Designing a Minibinder for a TetR Family Regulator

A tyrosine stands out from one helix of the target, amid a surface of isoleucines, serines and charged side chains. The target is a TetR family transcriptional regulator from Eubacteriales, and its partner is a helical minibinder of 83 residues. All structures and binding effects here are computed predictions rather than measurements.

Target sequence: MRTKDEENEQRQRQQILNTAWQLFYQKGYQNTTMEDILRGARCSKGRFYYYFHAKAELLDSLYEIFDQKYIELYGLICREAHARDQLLEINRYMFQFLSNEIGAELLTSLYISQLSGTTGISFWGEERAVRRILSSIVSQGQKLGQLTAKLDCSQIVTDIIEEERSLLISWCLAKGEYDLTEASMPKLERFYRSYRED

Starting binder sequence: MTKAEYLDRFDDLVYDIQRAESGDELARLAAETLAVAREAGAEHGIDPDLIDDLEDATHEPNPKTANIRFMLTLFKIQGRLDR

A model of the two together, with the target as the first chain:
Amino acid sequence: MRTKDEENEQRQRQQILNTAWQLFYQKGYQNTTMEDILRGARCSKGRFYYYFHAKAELLDSLYEIFDQKYIELYGLICREAHARDQLLEINRYMFQFLSNEIGAELLTSLYISQLSGTTGISFWGEERAVRRILSSIVSQGQKLGQLTAKLDCSQIVTDIIEEERSLLISWCLAKGEYDLTEASMPKLERFYRSYRED
Amino acid sequence: MTKAEYLDRFDDLVYDIQRAESGDELARLAAETLAVAREAGAEHGIDPDLIDDLEDATHEPNPKTANIRFMLTLFKIQGRLDR
């Protein structure tokens, strides 16, 4: 059971994160200084370092946002829909979220941080909501005969994550200058045909 | 049960929890999930603090916060089993 002290620390940590995210959205990650964050959060340097070691660790919090968003979206999809349609609906909602709420510049900064090894979070970590939720949908779809049983669930999940990343990286390389969802969904529809029922 | 068998069981539970239609169904599924997580933790050495955090989430009074906390903690437990 969490104590009041632990709840207060979570609230303080979240306040710093919310301030940083607003600044990253407004000014861009590269243009946001540590001093900007400290001033905006009304936070001393010592208090900041109690929660975070560097500005780059604030990018890791995007995975927390993504995890929470995936949980929210999974609760909204139609439970009677075919597994392929459930997967497509999650893809669509997540791409709409990424394009409308995160943006290509911030997502690019996250990918650069991940590739350079400056973050401690694995992009494909086994605890990520994207992997666990996709595993749940694919596993059930295979059990219901809606998706091929010729491939392991974990392999199909990995294939989906790699396809999503490819589409997102392409969008980032174009600096977000096309509609992510409009361009990506027809490609995902074709991609999922590879996993159709046997 | 093996780690893989627990992971398959958790996939089923995650699917059912996210589609629960009543508070009673959700409470039953959460209790079942906690029981399975305790078994997996005892058998495969999952950090007891994660198991405690999972139980603590069932006592969260805000339903949306409770669901997010429960699911995030469960995903950490699954990640430990999948390594």

On the binder's first helix, Asp8 and Asp12 pair with target Lys143, Asp11 meets a group of serines, and Gln18 and Arg19 rest against that tyrosine, Tyr74. On its fourth helix, Met71, Leu72 and Phe75 gather around target Ile71. Each round makes one swap in the parent, meaning the best design so far.

Round 1. Problem: What happens when the binder's fourth helix takes Leu72Phe? Solution: The variant is predicted to bind far worse, and the parent stays. Leucine lies against target Asp67 and Ile71, whereas phenylalanine leaves the binder without a reliable placement. A broad, rigid ring may not fit where the branched chain does.

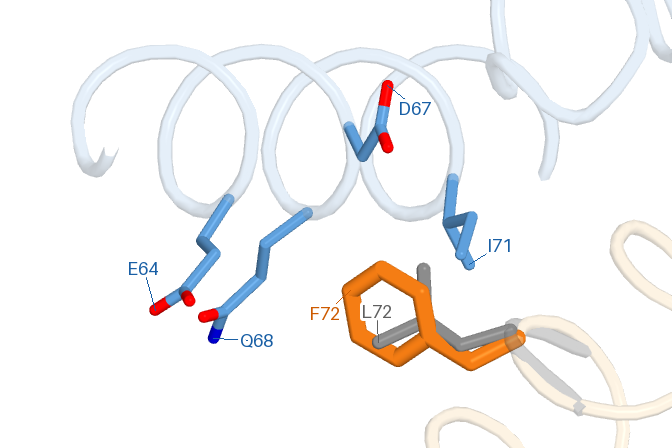
Leu72Phe, with the old side chain in gray, the new one in orange, and target Glu64, Asp67, Gln68 and Ile71 in blue. Here and below, any dashes link polar atoms that lie close in one sampled model; the description keeps to bonds found in a majority of the models.

Round 2. Problem: How does Asp11Lys, a charge reversal on the first helix, fare? Solution: It is predicted to impair binding severely and is dropped. Aspartate nestles against target Ser135, Ser136 and Ser139, hydrogen bonding to Ser135 through its side chain and to Ser136 through its backbone. Lysine yields no dependable model of the complex, suggesting that a long, positive chain suits these serines poorly.

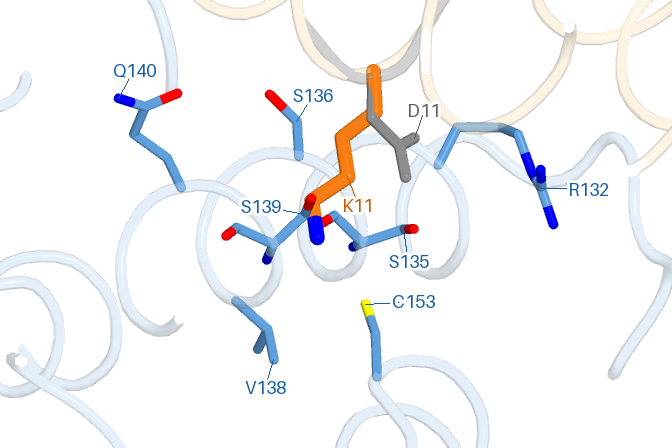
Asp11Lys, laid onto the parent's pose, near target Arg132, Ser135, Ser136 and Ser139.

Round 3. Problem: What does Asp12Tyr do, one position along? Solution: This swap is predicted to be very harmful and is discarded. Aspartate forms a salt bridge with target Lys143, which neutral tyrosine cannot reproduce. The variant's position on the target is uncertain, so the missing charge is a likely cause that cannot be checked against new contacts.

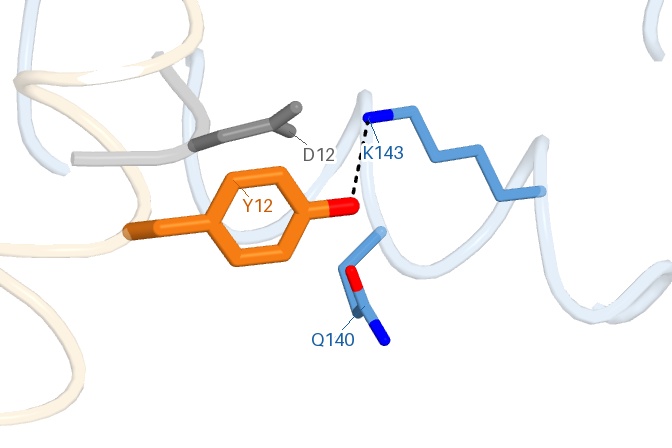
Asp12Tyr beside target Gln140 and Lys143.

Round 4. Problem: What comes of offering the target's serines a small hydroxyl group, with Asp11Ser? Solution: The design is predicted to bind worse, so aspartate remains. Serine keeps the backbone hydrogen bond to target Ser136 but gives up the bond to Ser135 and the snug fit along the serines. Binder Tyr15 also loses its backbone bond to Ser136. Serine is probably too short to do aspartate's work.

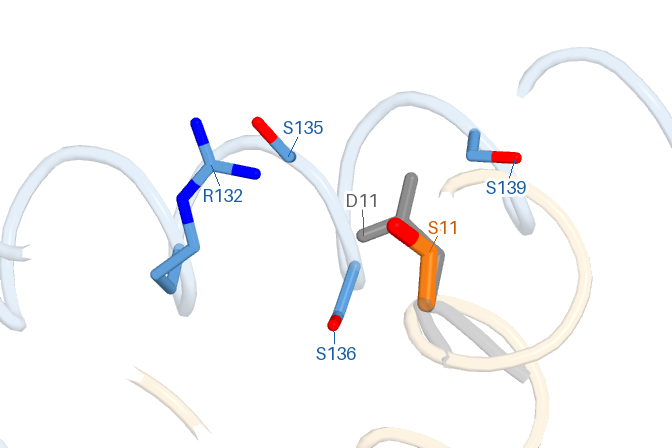
Asp11Ser among target Arg132, Ser135, Ser136 and Ser139.

Round 5. Problem: Asp11Asn keeps the shape and removes the charge; what follows? Solution: It is predicted to destabilize the complex and is set aside. Asparagine preserves the packing against the target serines and the backbone bond to Ser136, yet the hydrogen bond to Ser135 disappears. Taken together, the swaps here suggest that the site prefers a carboxylate, a stronger hydrogen bond acceptor than an amide.

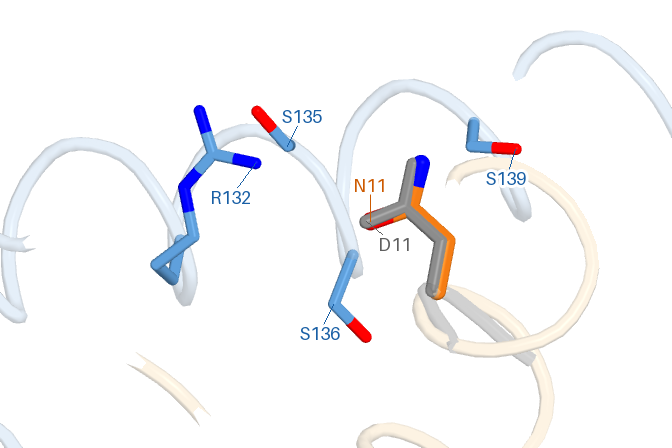
Asp11Asn facing target Ser135, Ser136 and Ser139.

Round 6. Problem: How does the fourth helix respond to the small, polar ring of Leu72His? Solution: The swap is predicted to impair binding greatly, and leucine is retained. No trustworthy arrangement emerges to replace leucine's contacts with target Asp67 and Ile71. Since histidine and phenylalanine differ in polarity but fare alike, a flat ring may be the shared difficulty.

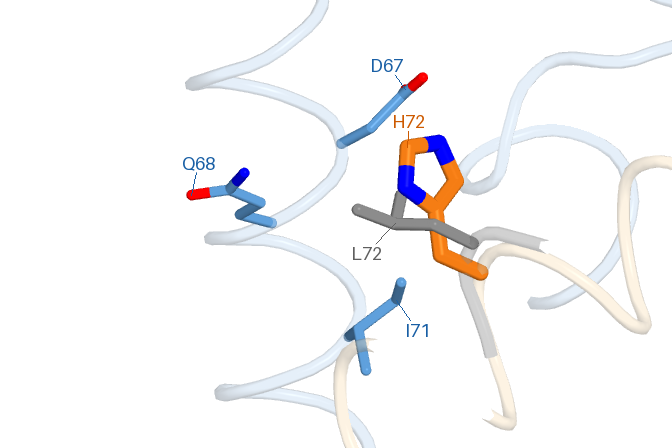
Leu72His next to target Asp67, Gln68 and Ile71.

Round 7. Problem: What is the effect of trimming a first-helix side chain with Val14Ala? Solution: It is predicted to be harmful and is not kept. Valine leans on target Ser136, while alanine only grazes Tyr74 in a shifted pose. Binder Asp11 loses its hydrogen bonds to target Ser135 and Ser136, engaging Tyr74 and Arg132 instead, and binder Asp12 gains a salt bridge to target Arg79. Valine may act as a spacer that holds the helix in register.

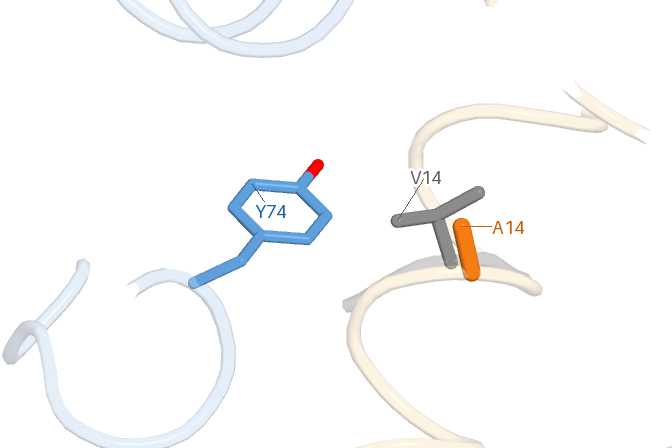
Val14Ala near target Tyr74, with the old binder laid onto the new pose.

Round 8. Problem: Phe75Tyr adds a hydroxyl to a ring on the fourth helix; with what result? Solution: The variant is predicted to bind much worse, leaving the parent in place. Phenylalanine sits among target Ile71, Ala129, Arg132 and Ile133, a largely nonpolar setting. Tyrosine gives no convincing bound structure, perhaps because its hydroxyl lacks room or must shed water without finding a partner.

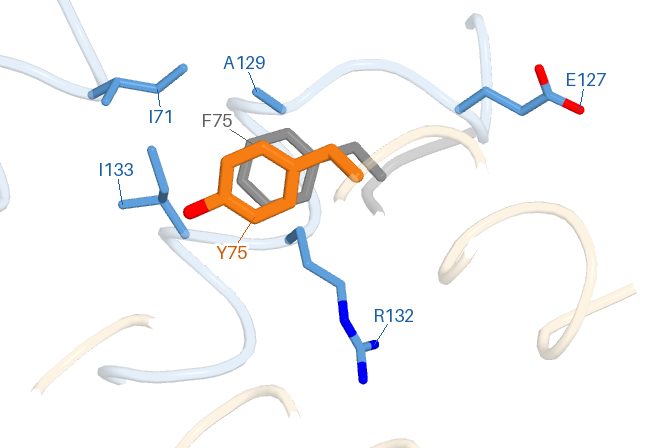
Phe75Tyr amid target Ile71, Ala129, Arg132 and Ile133.

Round 9. Problem: What if Tyr15Asp exchanges a first-helix ring for a short acid? Solution: It is predicted to destabilize the complex greatly and is rejected. Both residues touch target Gln140 and make a backbone hydrogen bond to Ser136, and binder Val14 even gains contact with target Tyr74. The contacts do not explain the loss, though burying a charge in place of a broad ring could be costly.

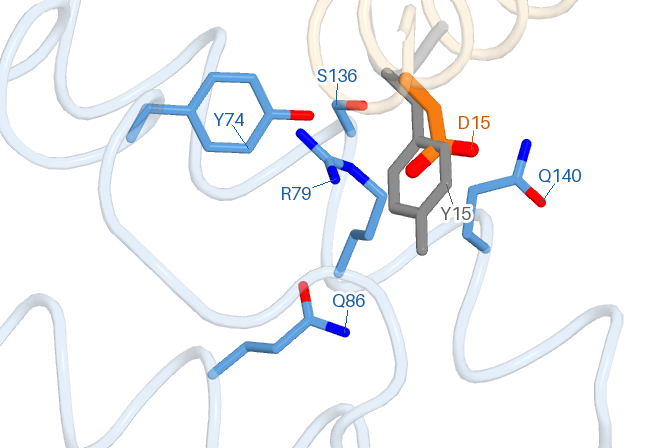
Tyr15Asp with target Tyr74, Arg79, Gln86, Ser136 and Gln140.

Round 10. Problem: What happens when Arg19Gly removes a side chain from the first helix altogether? Solution: The design is predicted to bind better and becomes the parent. Arginine hydrogen bonds to target Tyr74 and Gln86 and presses against Tyr74 and Arg79. Glycine scarcely reaches Arg79, but binder Tyr15 now settles against that residue. Relief from crowding and from neighboring positive charges may outweigh the lost bonds.

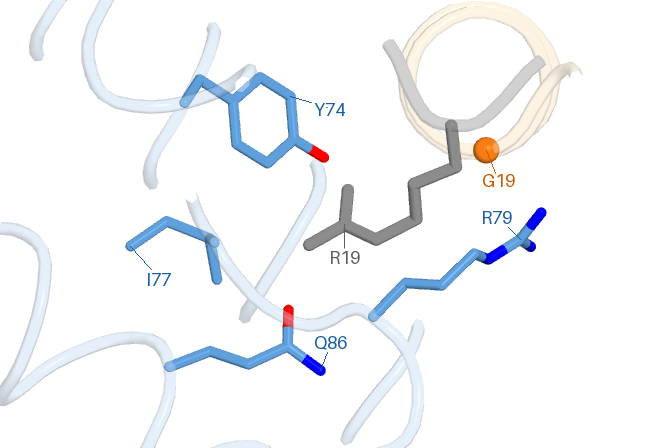
Arg19Gly near target Tyr74, Ile77, Arg79 and Gln86.

Round 11. Problem: How does the added bulk of Met71Trp play out on the fourth helix? Solution: It is predicted to be harmless but no real help, so methionine stays. Either side chain rests on target Ile71. Binder Val14 gains contact with target Tyr74, and binder Ile68 with target Ile71, without evident benefit. There seems to be room here, but little to gain by filling it.

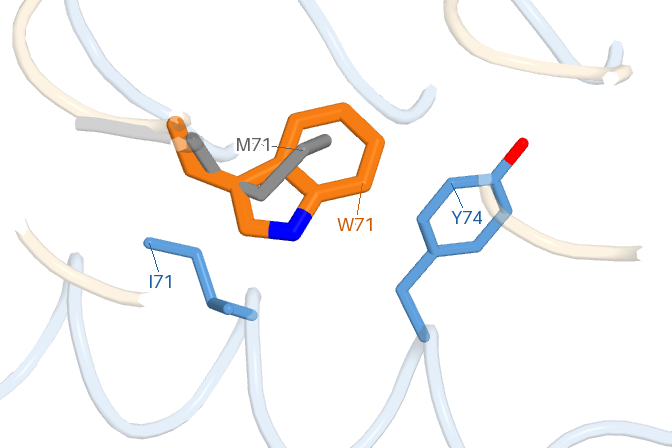
Met71Trp beside target Ile71 and Tyr74.

Round 12. Problem: What does Asp12Trp bring to the first helix? Solution: It is predicted to impair binding sharply and goes no further. Tryptophan lies against target Gln140 and Lys143, but the salt bridge to Lys143 is gone. New contacts from binder Val14 to target Tyr74 and binder Lys76 to target Glu127 do not compensate. As with tyrosine, aromatic surface appears a poor substitute for the negative charge.

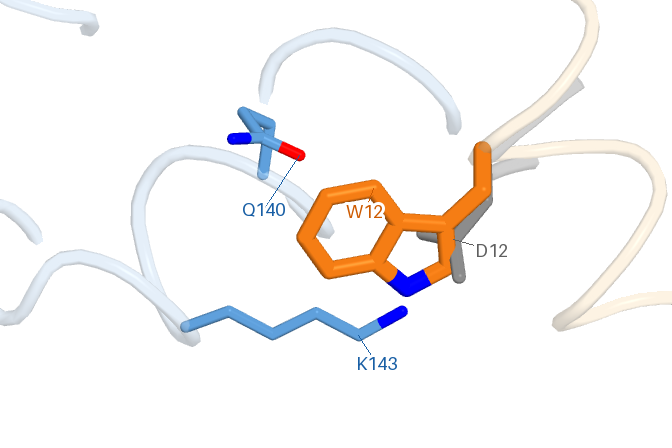
Asp12Trp alongside target Gln140 and Lys143.

Round 13. Problem: Gln18Met trades a first-helix amide for a nonpolar chain of similar length; how does it fare? Solution: It is predicted to improve binding and joins Gly19 in the new parent. Glutamine touches target Tyr74 and hydrogen bonds to the backbone of Tyr74 and Ile77. Methionine gives up those bonds, spans target Ile71 and Tyr74, and bonds through its own backbone to Arg79. Its flexible chain probably covers this hydrophobic patch more fully.

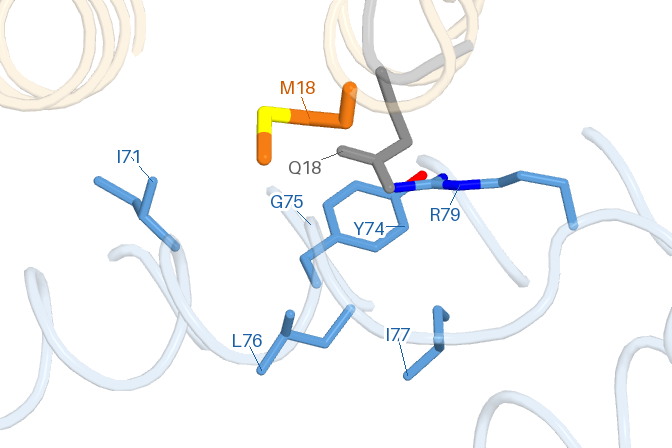
Gln18Met with target Ile71, Tyr74, Ile77 and Arg79.

Round 14. Problem: What does Asp53Tyr do on the binder's third helix? Solution: The variant is predicted to bind far worse, and the parent stands. Aspartate lies against target Arg2 and forms a salt bridge with it, whereas tyrosine finds no lasting contact. That charge pair seems to matter even though it involves a loop at the very start of the target chain.

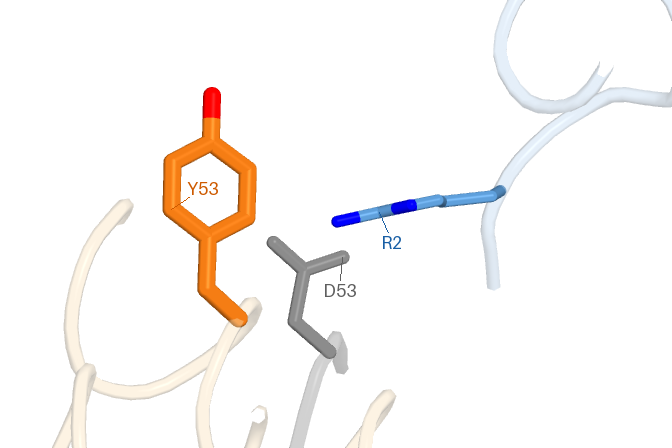
Asp53Tyr and target Arg2.

Round 15. Problem: What follows when Gly79His adds a side chain to the fourth helix? Solution: It is predicted to be very harmful, so glycine is kept. Glycine just brushes the target loop at Glu126 and Glu127, and histidine makes fuller contact with both. However, binder Asp82 parts from target Glu126, and binder Asp53 loses its salt bridge to target Arg2. The extra bulk may push other parts of the interface out of place.

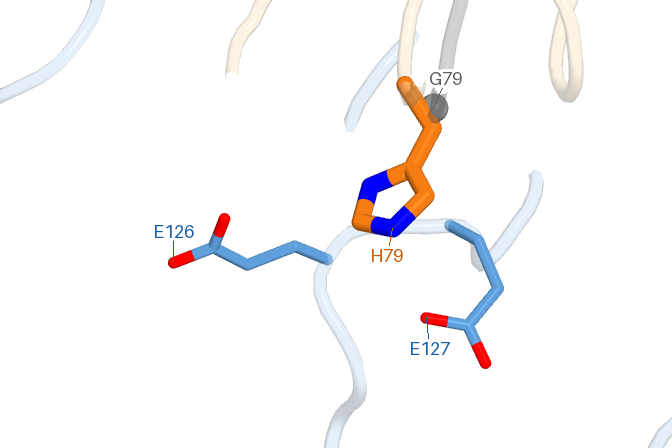
Gly79His next to target Glu126 and Glu127.

Round 16. Problem: How does a flexible, charged chain perform on the fourth helix, as in Phe75Lys? Solution: This swap is predicted to destabilize the complex severely and is dropped. The ring that fits among target Ile71, Ala129, Arg132 and Ile133 is gone, and the binder cannot be placed with any certainty. Lysine and tyrosine together suggest that this pocket disfavors polar groups, and Arg132 may also repel the lysine.

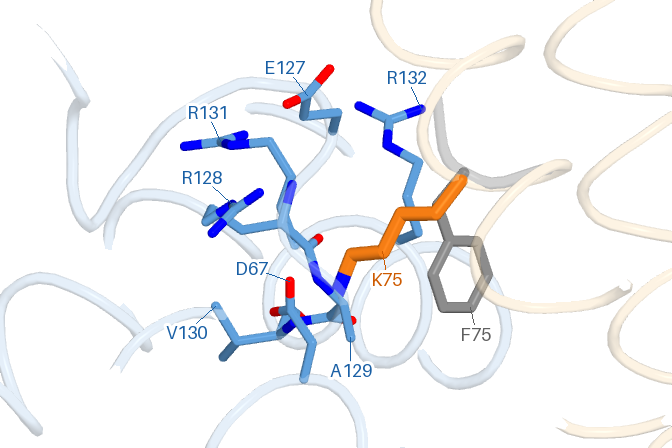
Phe75Lys, laid onto the parent's pose, near target Asp67, Glu127, Ala129 and Arg132.

Round 17. Problem: What is the outcome of Tyr15Leu, which puts a branched hydrocarbon on the first helix? Solution: The design is predicted to bind much worse, and tyrosine remains. In this parent, tyrosine hydrogen bonds to target Gln86, besides touching Gln140 and bonding through its backbone to Ser136. Leucine gives no reliable complex. It lacks both the reach and the hydroxyl, so hydrophobicity alone seems insufficient.

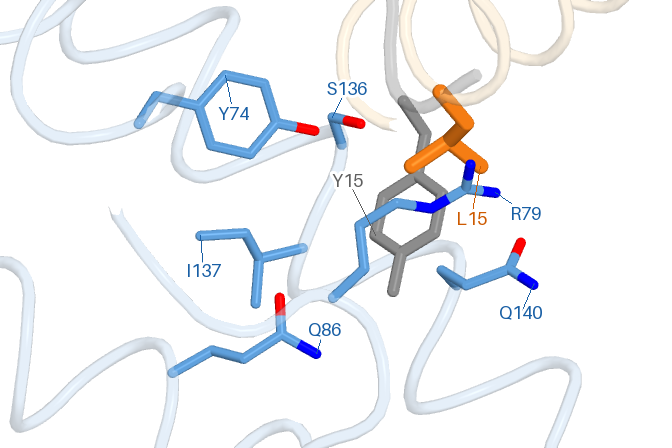
Tyr15Leu among target Gln86, Ser136, Ile137 and Gln140.

Round 18. Problem: What about a long hydrogen bond donor at the same position, Tyr15Arg? Solution: It is predicted to impair binding greatly and is not adopted. Arginine still touches target Gln140 and bonds to the backbone of Ser136, but it misses Gln86 and brings positive charge near Lys143. Binder Asp53 also loses its bridge to target Arg2, while binder Asp56 gains a bond to the backbone of target Met1. Repulsion may contribute, though every replacement tried here also lacks tyrosine's neutral, hydroxyl-tipped ring.

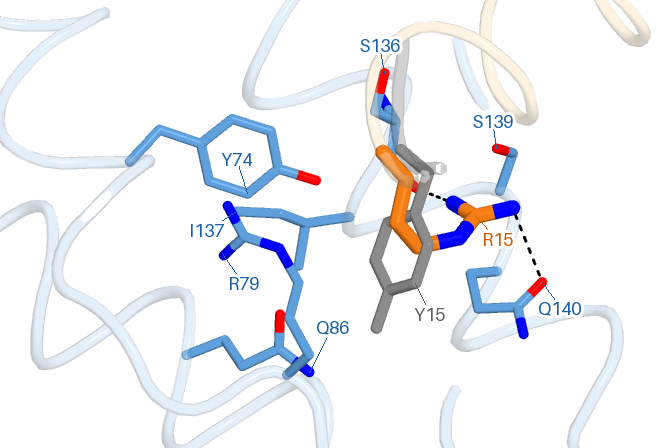
Tyr15Arg with target Arg79, Gln86, Ser136 and Gln140.

The best design overall carries Arg19Gly and Gln18Met. It is predicted to bind better than the starting design, and its interface is modelled with confidence.

Final binder sequence: MTKAEYLDRFDDLVYDIMGAESGDELARLAAETLAVAREAGAEHGIDPDLIDDLEDATHEPNPKTANIRFMLTLFKIQGRLDR

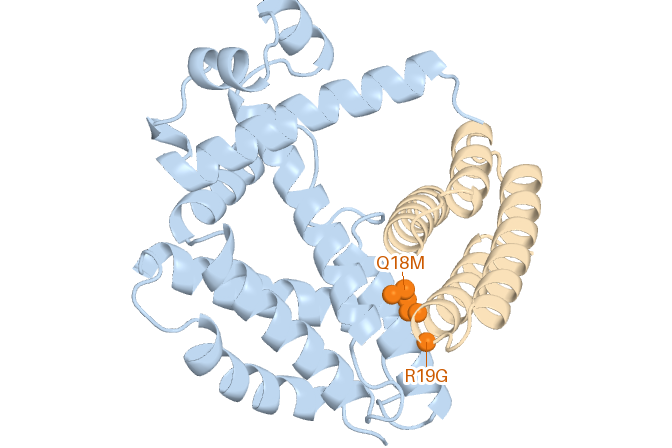
The whole final complex, with the target in pale blue, the binder in pale orange, and the changes Gln18Met and Arg19Gly as orange spheres.

What, then, does this target want? Along the binder's first helix, the predictions favor short acids: Asp11 against the target serines, and Asp12 against target Lys143. They favor valine over alanine at position 14, and tyrosine at 15, where it reaches target Gln86 and Gln140. Near target Tyr74 and Arg79, they prefer flexible, nonpolar methionine at binder position 18 and glycine over arginine at 19.

On the fourth helix, the predictions favor leucine at 72 and phenylalanine at 75 around target Ile71, while binder position 71 accepts methionine or tryptophan. They also favor glycine at binder position 79, beside the target's acidic loop, and an acid at 53 to meet target Arg2. The changes to avoid are rings at 72, polar groups at 75, bulk at 79, loss of the tyrosine at 15, and trading a paired charge for aromatic surface.